# Varying a minibinder against exosome component Csl4

The target is the exosome complex component Csl4 from TACK group archaea.

Target sequence: MERIVIPGEKLGVIEQYLPGEGTYLNSSGVVVSNLLGEAISQNRKIAVKPVREVRYPLSAGDIVIAIIWSSERSQFLAKILALFKPKELLLKSLMSAIILKKTPENRAALPGDFVLAKVESFIGGDIYLTMTGSTELGVISAMCRKCNVKLNRVGYTLVCNKCQQVYLDRKISDHYGLNPFERR

Starting binder: QKEQEFAIIQLAMFLMVSRGIPDEVVQKIIEKVMKDDDDDDPEEFLEKLRKEAEKNLSEAEVESIMSMLLN

None of these binders has been made or tested; all structures and binding effects are predictions.

## 1. I8V and V17T

In the binder's first helix, Ile8 packs against the target's Trp69, and Val17 against its Phe181. When I8V and V17T are introduced, predicted binding declines. Val8 keeps its contact, but Thr17 moves to the target's Glu182 and the binder shifts. Polar threonine may suit the phenylalanine ring less well.

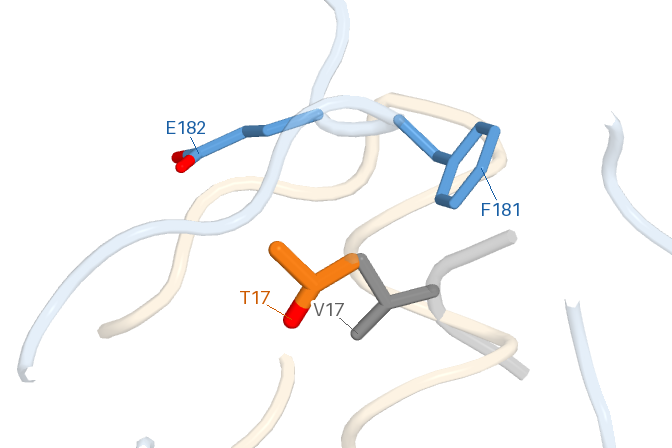
V17T near the target's Phe181 and Glu182, with the old side chain gray, the new one orange and target residues blue. Only one of the repeated predictions is pictured each time, with dashes for its possible hydrogen bonds; the text follows the consensus of the predictions, so the two can differ.

## 2. Q4M, I8L, F14R and A60M

Binder Gln4 and Ile8 touch the target's Trp69, and Phe14 lies among its Leu81, Leu90, Phe114, Pro180 and Phe181. Ala60 has no steady contact. The variant is predicted to bind far more loosely than the starting design. No reliable binding arrangement emerges, plausibly because Arg14 brings charge into a hydrophobic patch.

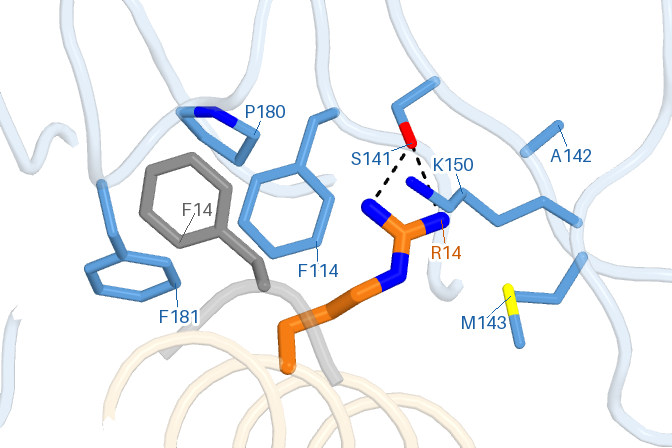
F14R with the target's Phe114, Pro180 and Phe181.

## 3. A7E, Q10M, M34F and E61D

Binder Ala7 rests on the target's Trp69 and Pro111. Gln10 touches the target's Gly112, Phe114 and Met143 and hydrogen-bonds to its Asn148, which binder Met34 also contacts. Glu61 has no steady partner. If tested, this variant should come out far behind. Its placement is uncertain; glutamate may be too large and charged for alanine's niche.

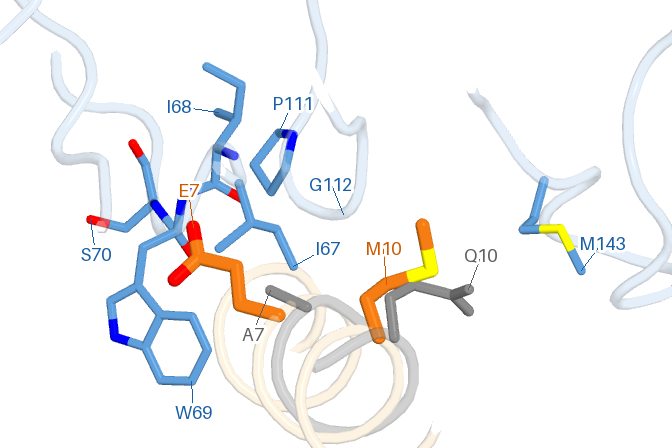
Q10M and A7E overlaid on the earlier pose, near the target's Trp69, Pro111 and Met143.

## 4. A7N and E61W

Of these two binder sites, only Ala7 steadily touches the target, at Trp69 and Pro111. With both mutations, predicted binding falls sharply. No convincing complex forms, which suggests that even an uncharged polar group fits poorly at position 7.

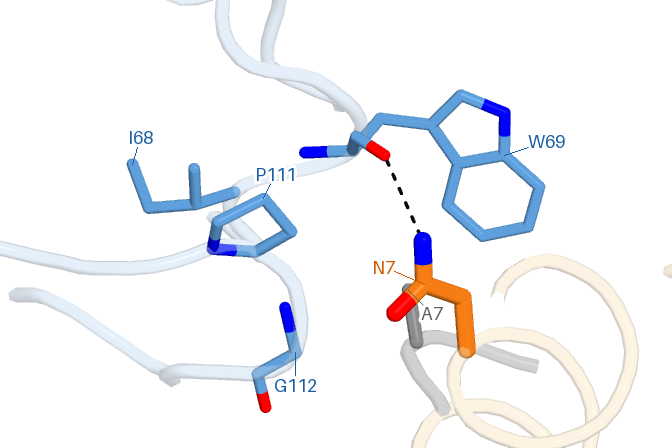
A7N beside the target's Trp69 and Pro111.

## 5. F6N, M13W and M34V

Binder Phe6 packs against the target's Met143 and Arg145, Met13 grazes its Asn148 and Phe181, and Met34 touches its Asn148. The result is a looser binder in the prediction. Trp13 reaches the target's Phe114, but Asn6 and Val34 make only glancing contacts, and Gln10 loses its hydrogen bond. The lost packing probably outweighs the gain.

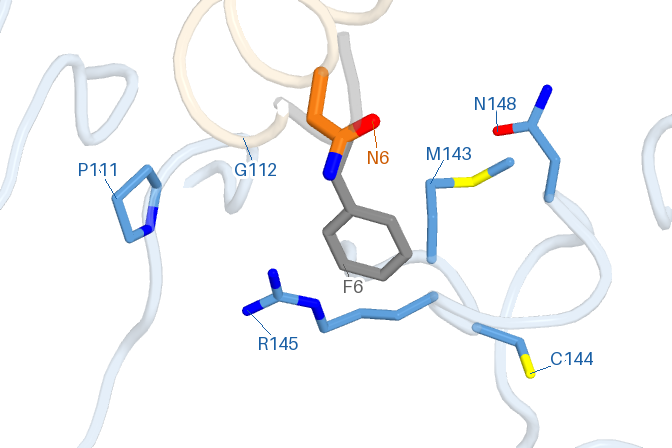
F6N near the target's Met143 and Arg145.

## 6. A7E, R19Q and E61Q

Binder Ala7 sits on the target's Trp69 and Pro111, Arg19 brushes its Glu9, and Glu61 has no steady contact. This variant is expected to trail far behind the starting design. Again there is no dependable complex, and position 7 is the likeliest cause.

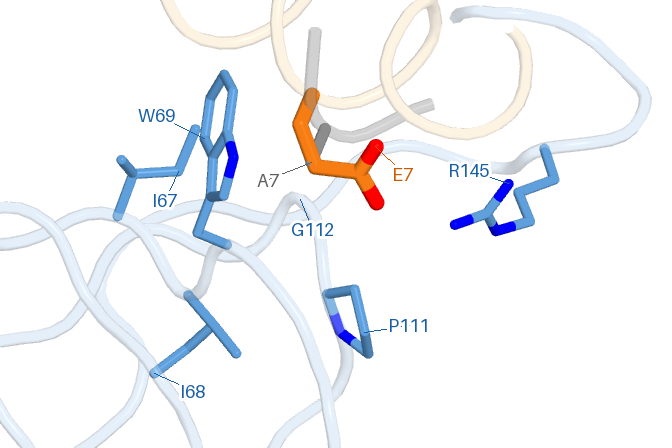
A7E beside the target's Trp69 and Pro111.

## 7. E3D and F14Y

Binder Glu3 touches the target's Pro111, and Phe14 occupies the hydrophobic patch around its Phe114. When E3D and F14Y are introduced, predicted binding improves. Asp3 adds a salt bridge to the target's Arg145, while Tyr14 keeps all the ring's partners except Leu90. The shorter acid may position its charge better, though either mutation could contribute. Both are carried forward.

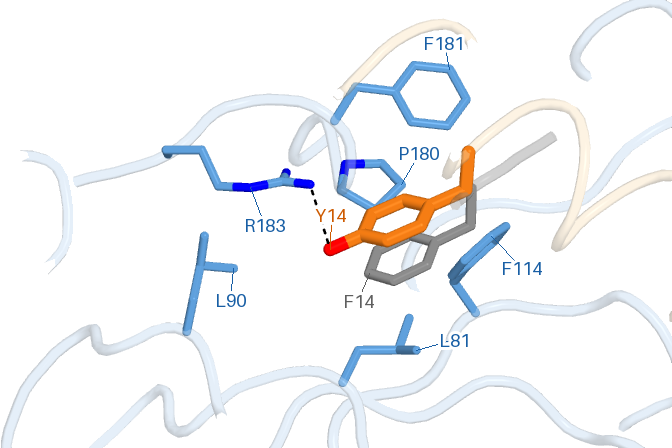
F14Y among the target's Leu81, Leu90, Phe114 and Phe181.

## 8. D3W, A7Y, Q10Y and G20I

Binder Asp3 pairs with the target's Arg145, Ala7 rests on its Trp69 and Pro111, Gln10 bonds to its Asn148, and loop residue Gly20 skims its Asn26. The variant is a far weaker predicted binder than the best design so far. It finds no clear placement; three new aromatic side chains probably crowd the helix face.

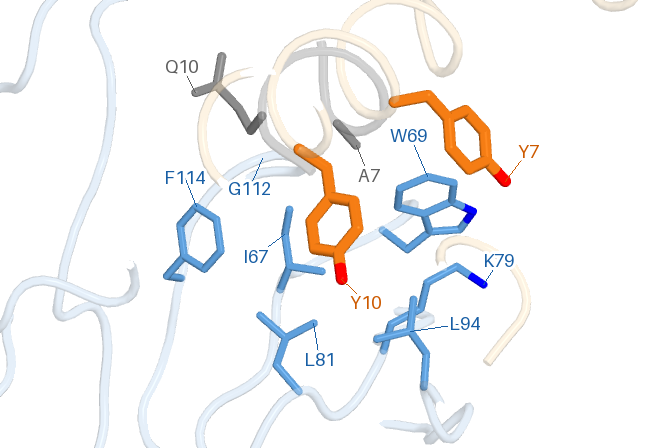
Q10Y and A7Y overlaid on the earlier pose, near the target's Trp69, Gly112 and Phe114.

## 9. Q10G, L11N and S18I

Binder Gln10 contacts the target's Gly112, Met143 and Asn148, Leu11 packs on its Trp69, and Ser18 grazes its Phe181 and Arg183. If tested, this variant should fall far behind. The complex is unresolved. Glycine removes a side chain and tends to loosen helices, while asparagine replaces hydrophobic surface; either could be responsible.

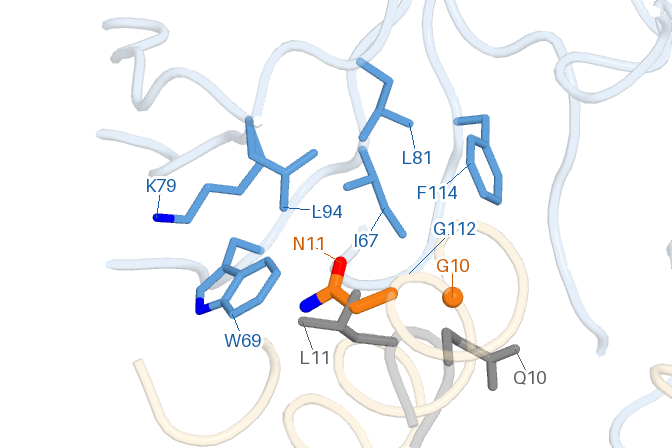
Q10G and L11N near the target's Trp69, Leu94 and Phe114.

## 10. I8V and I21L

Binder Ile8 touches the target's Trp69, while loop residue Ile21 has no steady partner. With these mutations, predicted binding declines. Val8 still meets the tryptophan and Leu21 gains nothing. Binder Met34 leaves the target's Asn148, but the contacts offer no clear explanation.

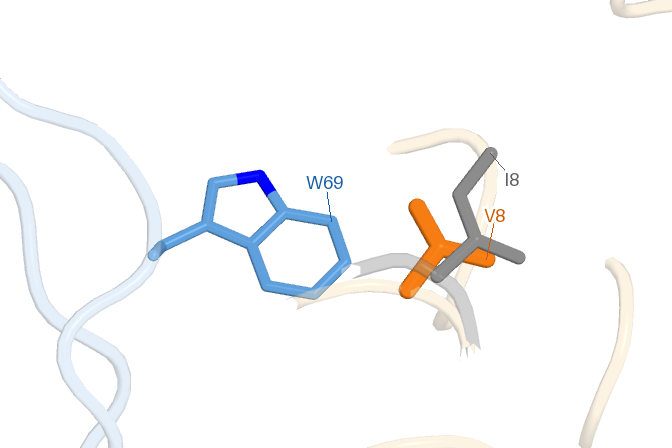
I8V beside the target's Trp69, with the old binder overlaid on the new pose.

## 11. Q4I, L11M and Y14W

Binder Gln4 and Leu11 pack against the target's Trp69, and Tyr14 against its Leu81, Phe114, Pro180 and Phe181. The variant is predicted to bind much more loosely. Yet Ile4 keeps its contact, Met11 adds the target's Ile67, Lys79, Leu81 and Leu94, and Trp14 hydrogen-bonds to the backbone of its Pro180. These gains leave the decline unexplained: more contact need not mean better fit.

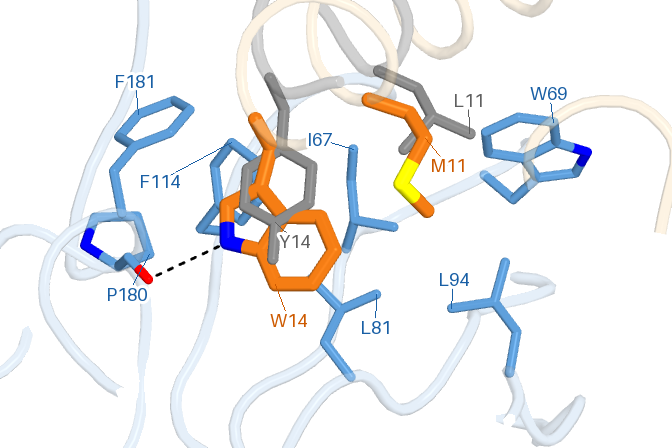
Y14W and L11M among the target's Trp69, Leu81, Phe114 and Pro180.

## 12. I21L and N71F

Binder Ile21 has no steady contact, and terminal Asn71 skims the target's Lys79, Ser93 and Leu94. This variant is expected to come out behind. Phe71 nonetheless packs on Leu94 and bonds to Lys79 through its backbone. I21L, shared with variant 10, may carry a cost within the binder's loop.

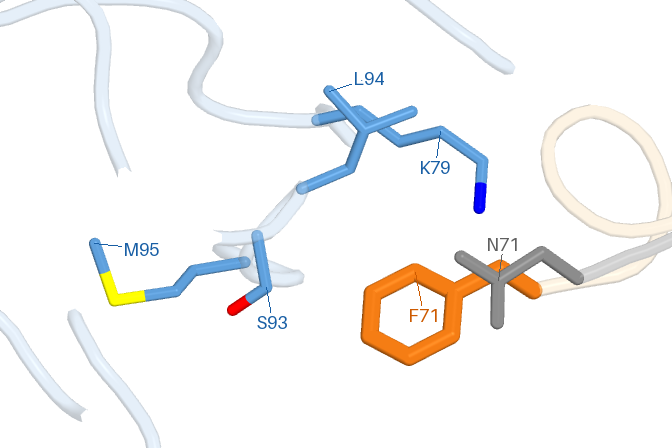
N71F near the target's Lys79, Ser93 and Leu94.

## 13. V17Y, S18Q and N71Q

Binder Val17 packs on the target's Phe181, Ser18 grazes its Phe181 and Arg183, and Asn71 lightly touches its Lys79. When these mutations are introduced, predicted binding improves. Tyr17 stays on Phe181, Gln18 reaches the target's Leu90 and hydrogen-bonds to the Phe181 backbone, and the Gln71 backbone bonds to Lys79. Glutamine's extra reach at position 18 plausibly helps. All three are retained.

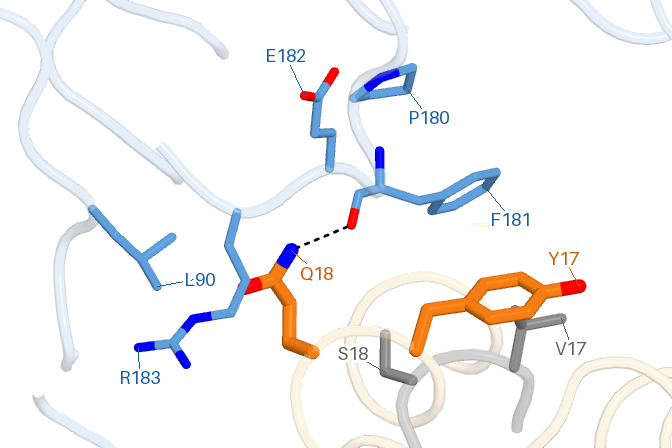
S18Q and V17Y near the target's Leu90, Phe181 and Arg183.

## 14. D3M, F6P and M68I

Binder Asp3 and Phe6 both engage the target's Arg145, and Met68, in the fourth helix, touches its Leu94. The result is a far looser predicted binder than the best design so far. Ile68 keeps its contact, but the binder shifts, the salt bridge disappears and Pro6 makes little contact. Proline, lacking an amide hydrogen, may also distort the helix.

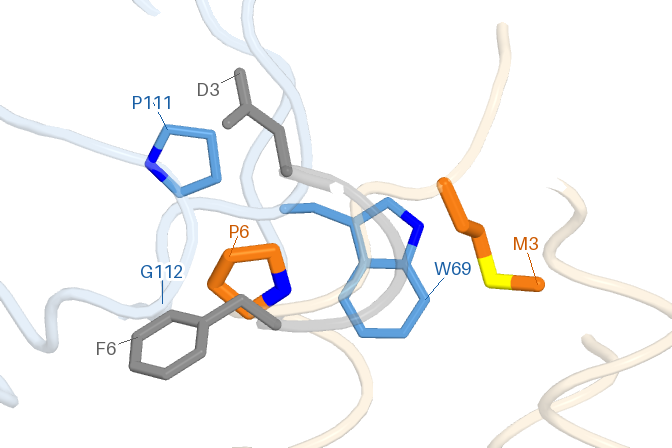
F6P and D3M near the target's Trp69, Pro111 and Gly112, with the old binder overlaid on the new pose.

## 15. A7V, Y14M and Q18E

Binder Ala7 meets the target's Trp69 and Pro111, Tyr14 fills its hydrophobic patch, and Gln18 bonds to its Phe181 backbone. If tested, this variant should come out behind. Val7 is accommodated, adding the target's Gly112, but Met14 loses the target's Leu81 and Pro180, and Glu18 loses the hydrogen bond. Both losses probably matter, since charged glutamate cannot donate that bond.

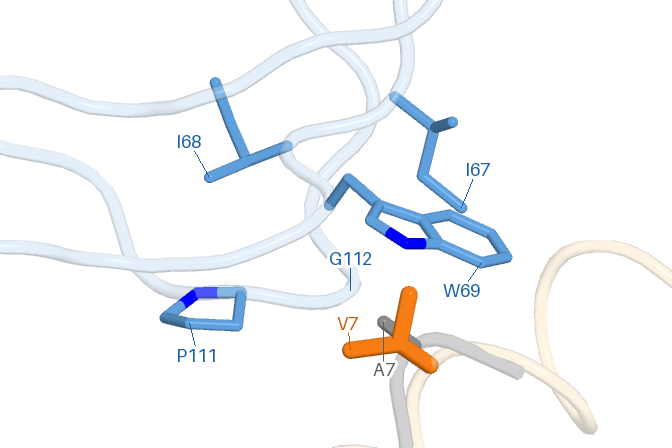
A7V beside the target's Trp69, Pro111 and Gly112.

## 16. F6I, Y17I, I30A and S64V

Binder Phe6 packs on the target's Met143 and Arg145, Tyr17 on its Phe181, and Ile30 grazes its Asn148. Ser64 has no steady contact. With these mutations, predicted binding improves. Ile6 keeps both partners, and Ile17 adds packing and a backbone hydrogen bond to the target's Arg183. This may offset the loss of binder Gln10's hydrogen bond and of Met34 and Met68 packing. Ala30 and Val64 make no steady contact. All four are retained.

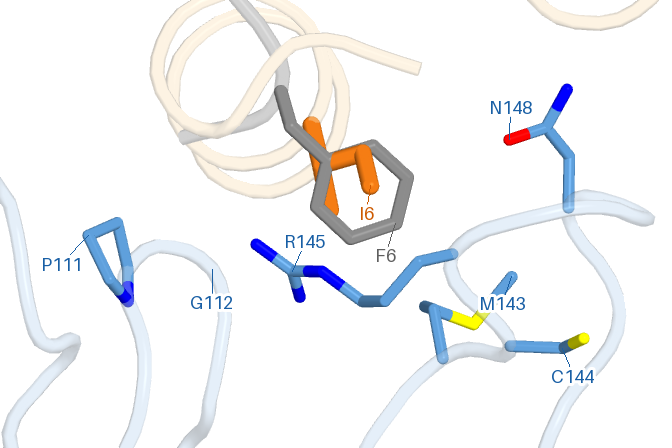
F6I near the target's Met143 and Arg145.

## 17. D3E, Y14E, M68L and L69F

Binder Asp3 pairs with the target's Arg145, and Tyr14 occupies its hydrophobic patch. Binder Met68 skims the target's Lys92 and Leu94, and Leu69 its Trp69. The variant is predicted to bind far more loosely than the best design so far. Glu14 pairs with the target's Lys150, but the binder shifts, Glu3 lacks the Arg145 bridge and Ile6 loses its packing. The new charge pair probably cannot replace the aromatic ring.

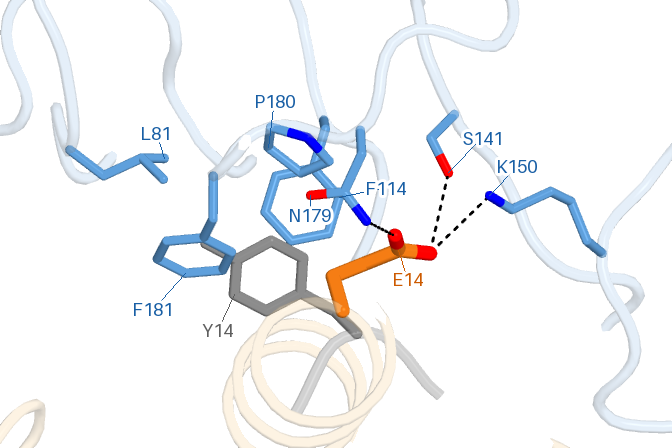
Y14E near the target's Phe114, Lys150 and Phe181.

## What Csl4 wants from a binder

Variant 16 is the best overall. It has a confidently modelled interface and is predicted to bind far better than the start, carrying E3D, F6I, F14Y, V17I, S18Q, I30A, S64V and N71Q.

Final binder: QKDQEIAIIQLAMYLMIQRGIPDEVVQKIAEKVMKDDDDDDPEEFLEKLRKEAEKNLSEAEVEVIMSMLLQ

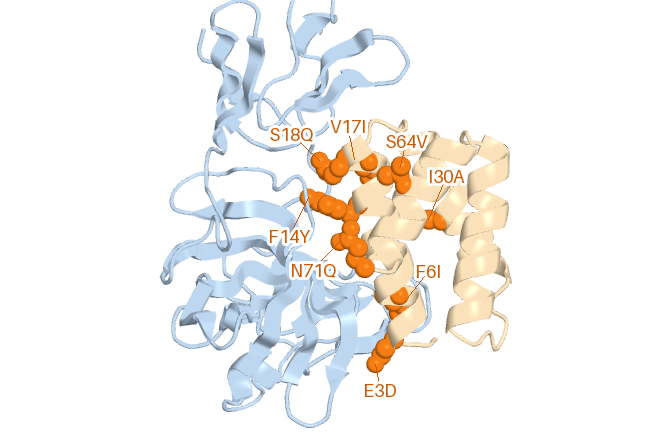
The final complex, with the target pale blue, the binder pale orange and side chains differing from the start as orange spheres.

The predictions favor an interface carried by the binder's first helix, although no mutation was evaluated alone. At one end, Asp3 pairs with the target's Arg145, and a hydrophobic residue at position 6 covers its Met143. Small Ala7, Ile8 and Leu11 pack against the target's Trp69, and Gln10 against its Phe114 and Met143.

Farther along, the predictions favor tyrosine or phenylalanine at position 14 for the patch formed by the target's Leu81, Phe114, Pro180 and Phe181. Binder Ile17 packs on the target's Phe181 and Arg183, while Gln18 hydrogen-bonds to the Phe181 backbone. Binder Ile21 and Asp23 also engage Arg183, through a backbone hydrogen bond and a salt bridge respectively.

They disfavor polar or bulky residues at position 7, charge at 14, asparagine or proline at 6, and combinations that lose the Asp3 salt bridge. Even conservative mutations such as I8V and I21L deserve caution, and extra contacts alone are a poor guide to predicted binding.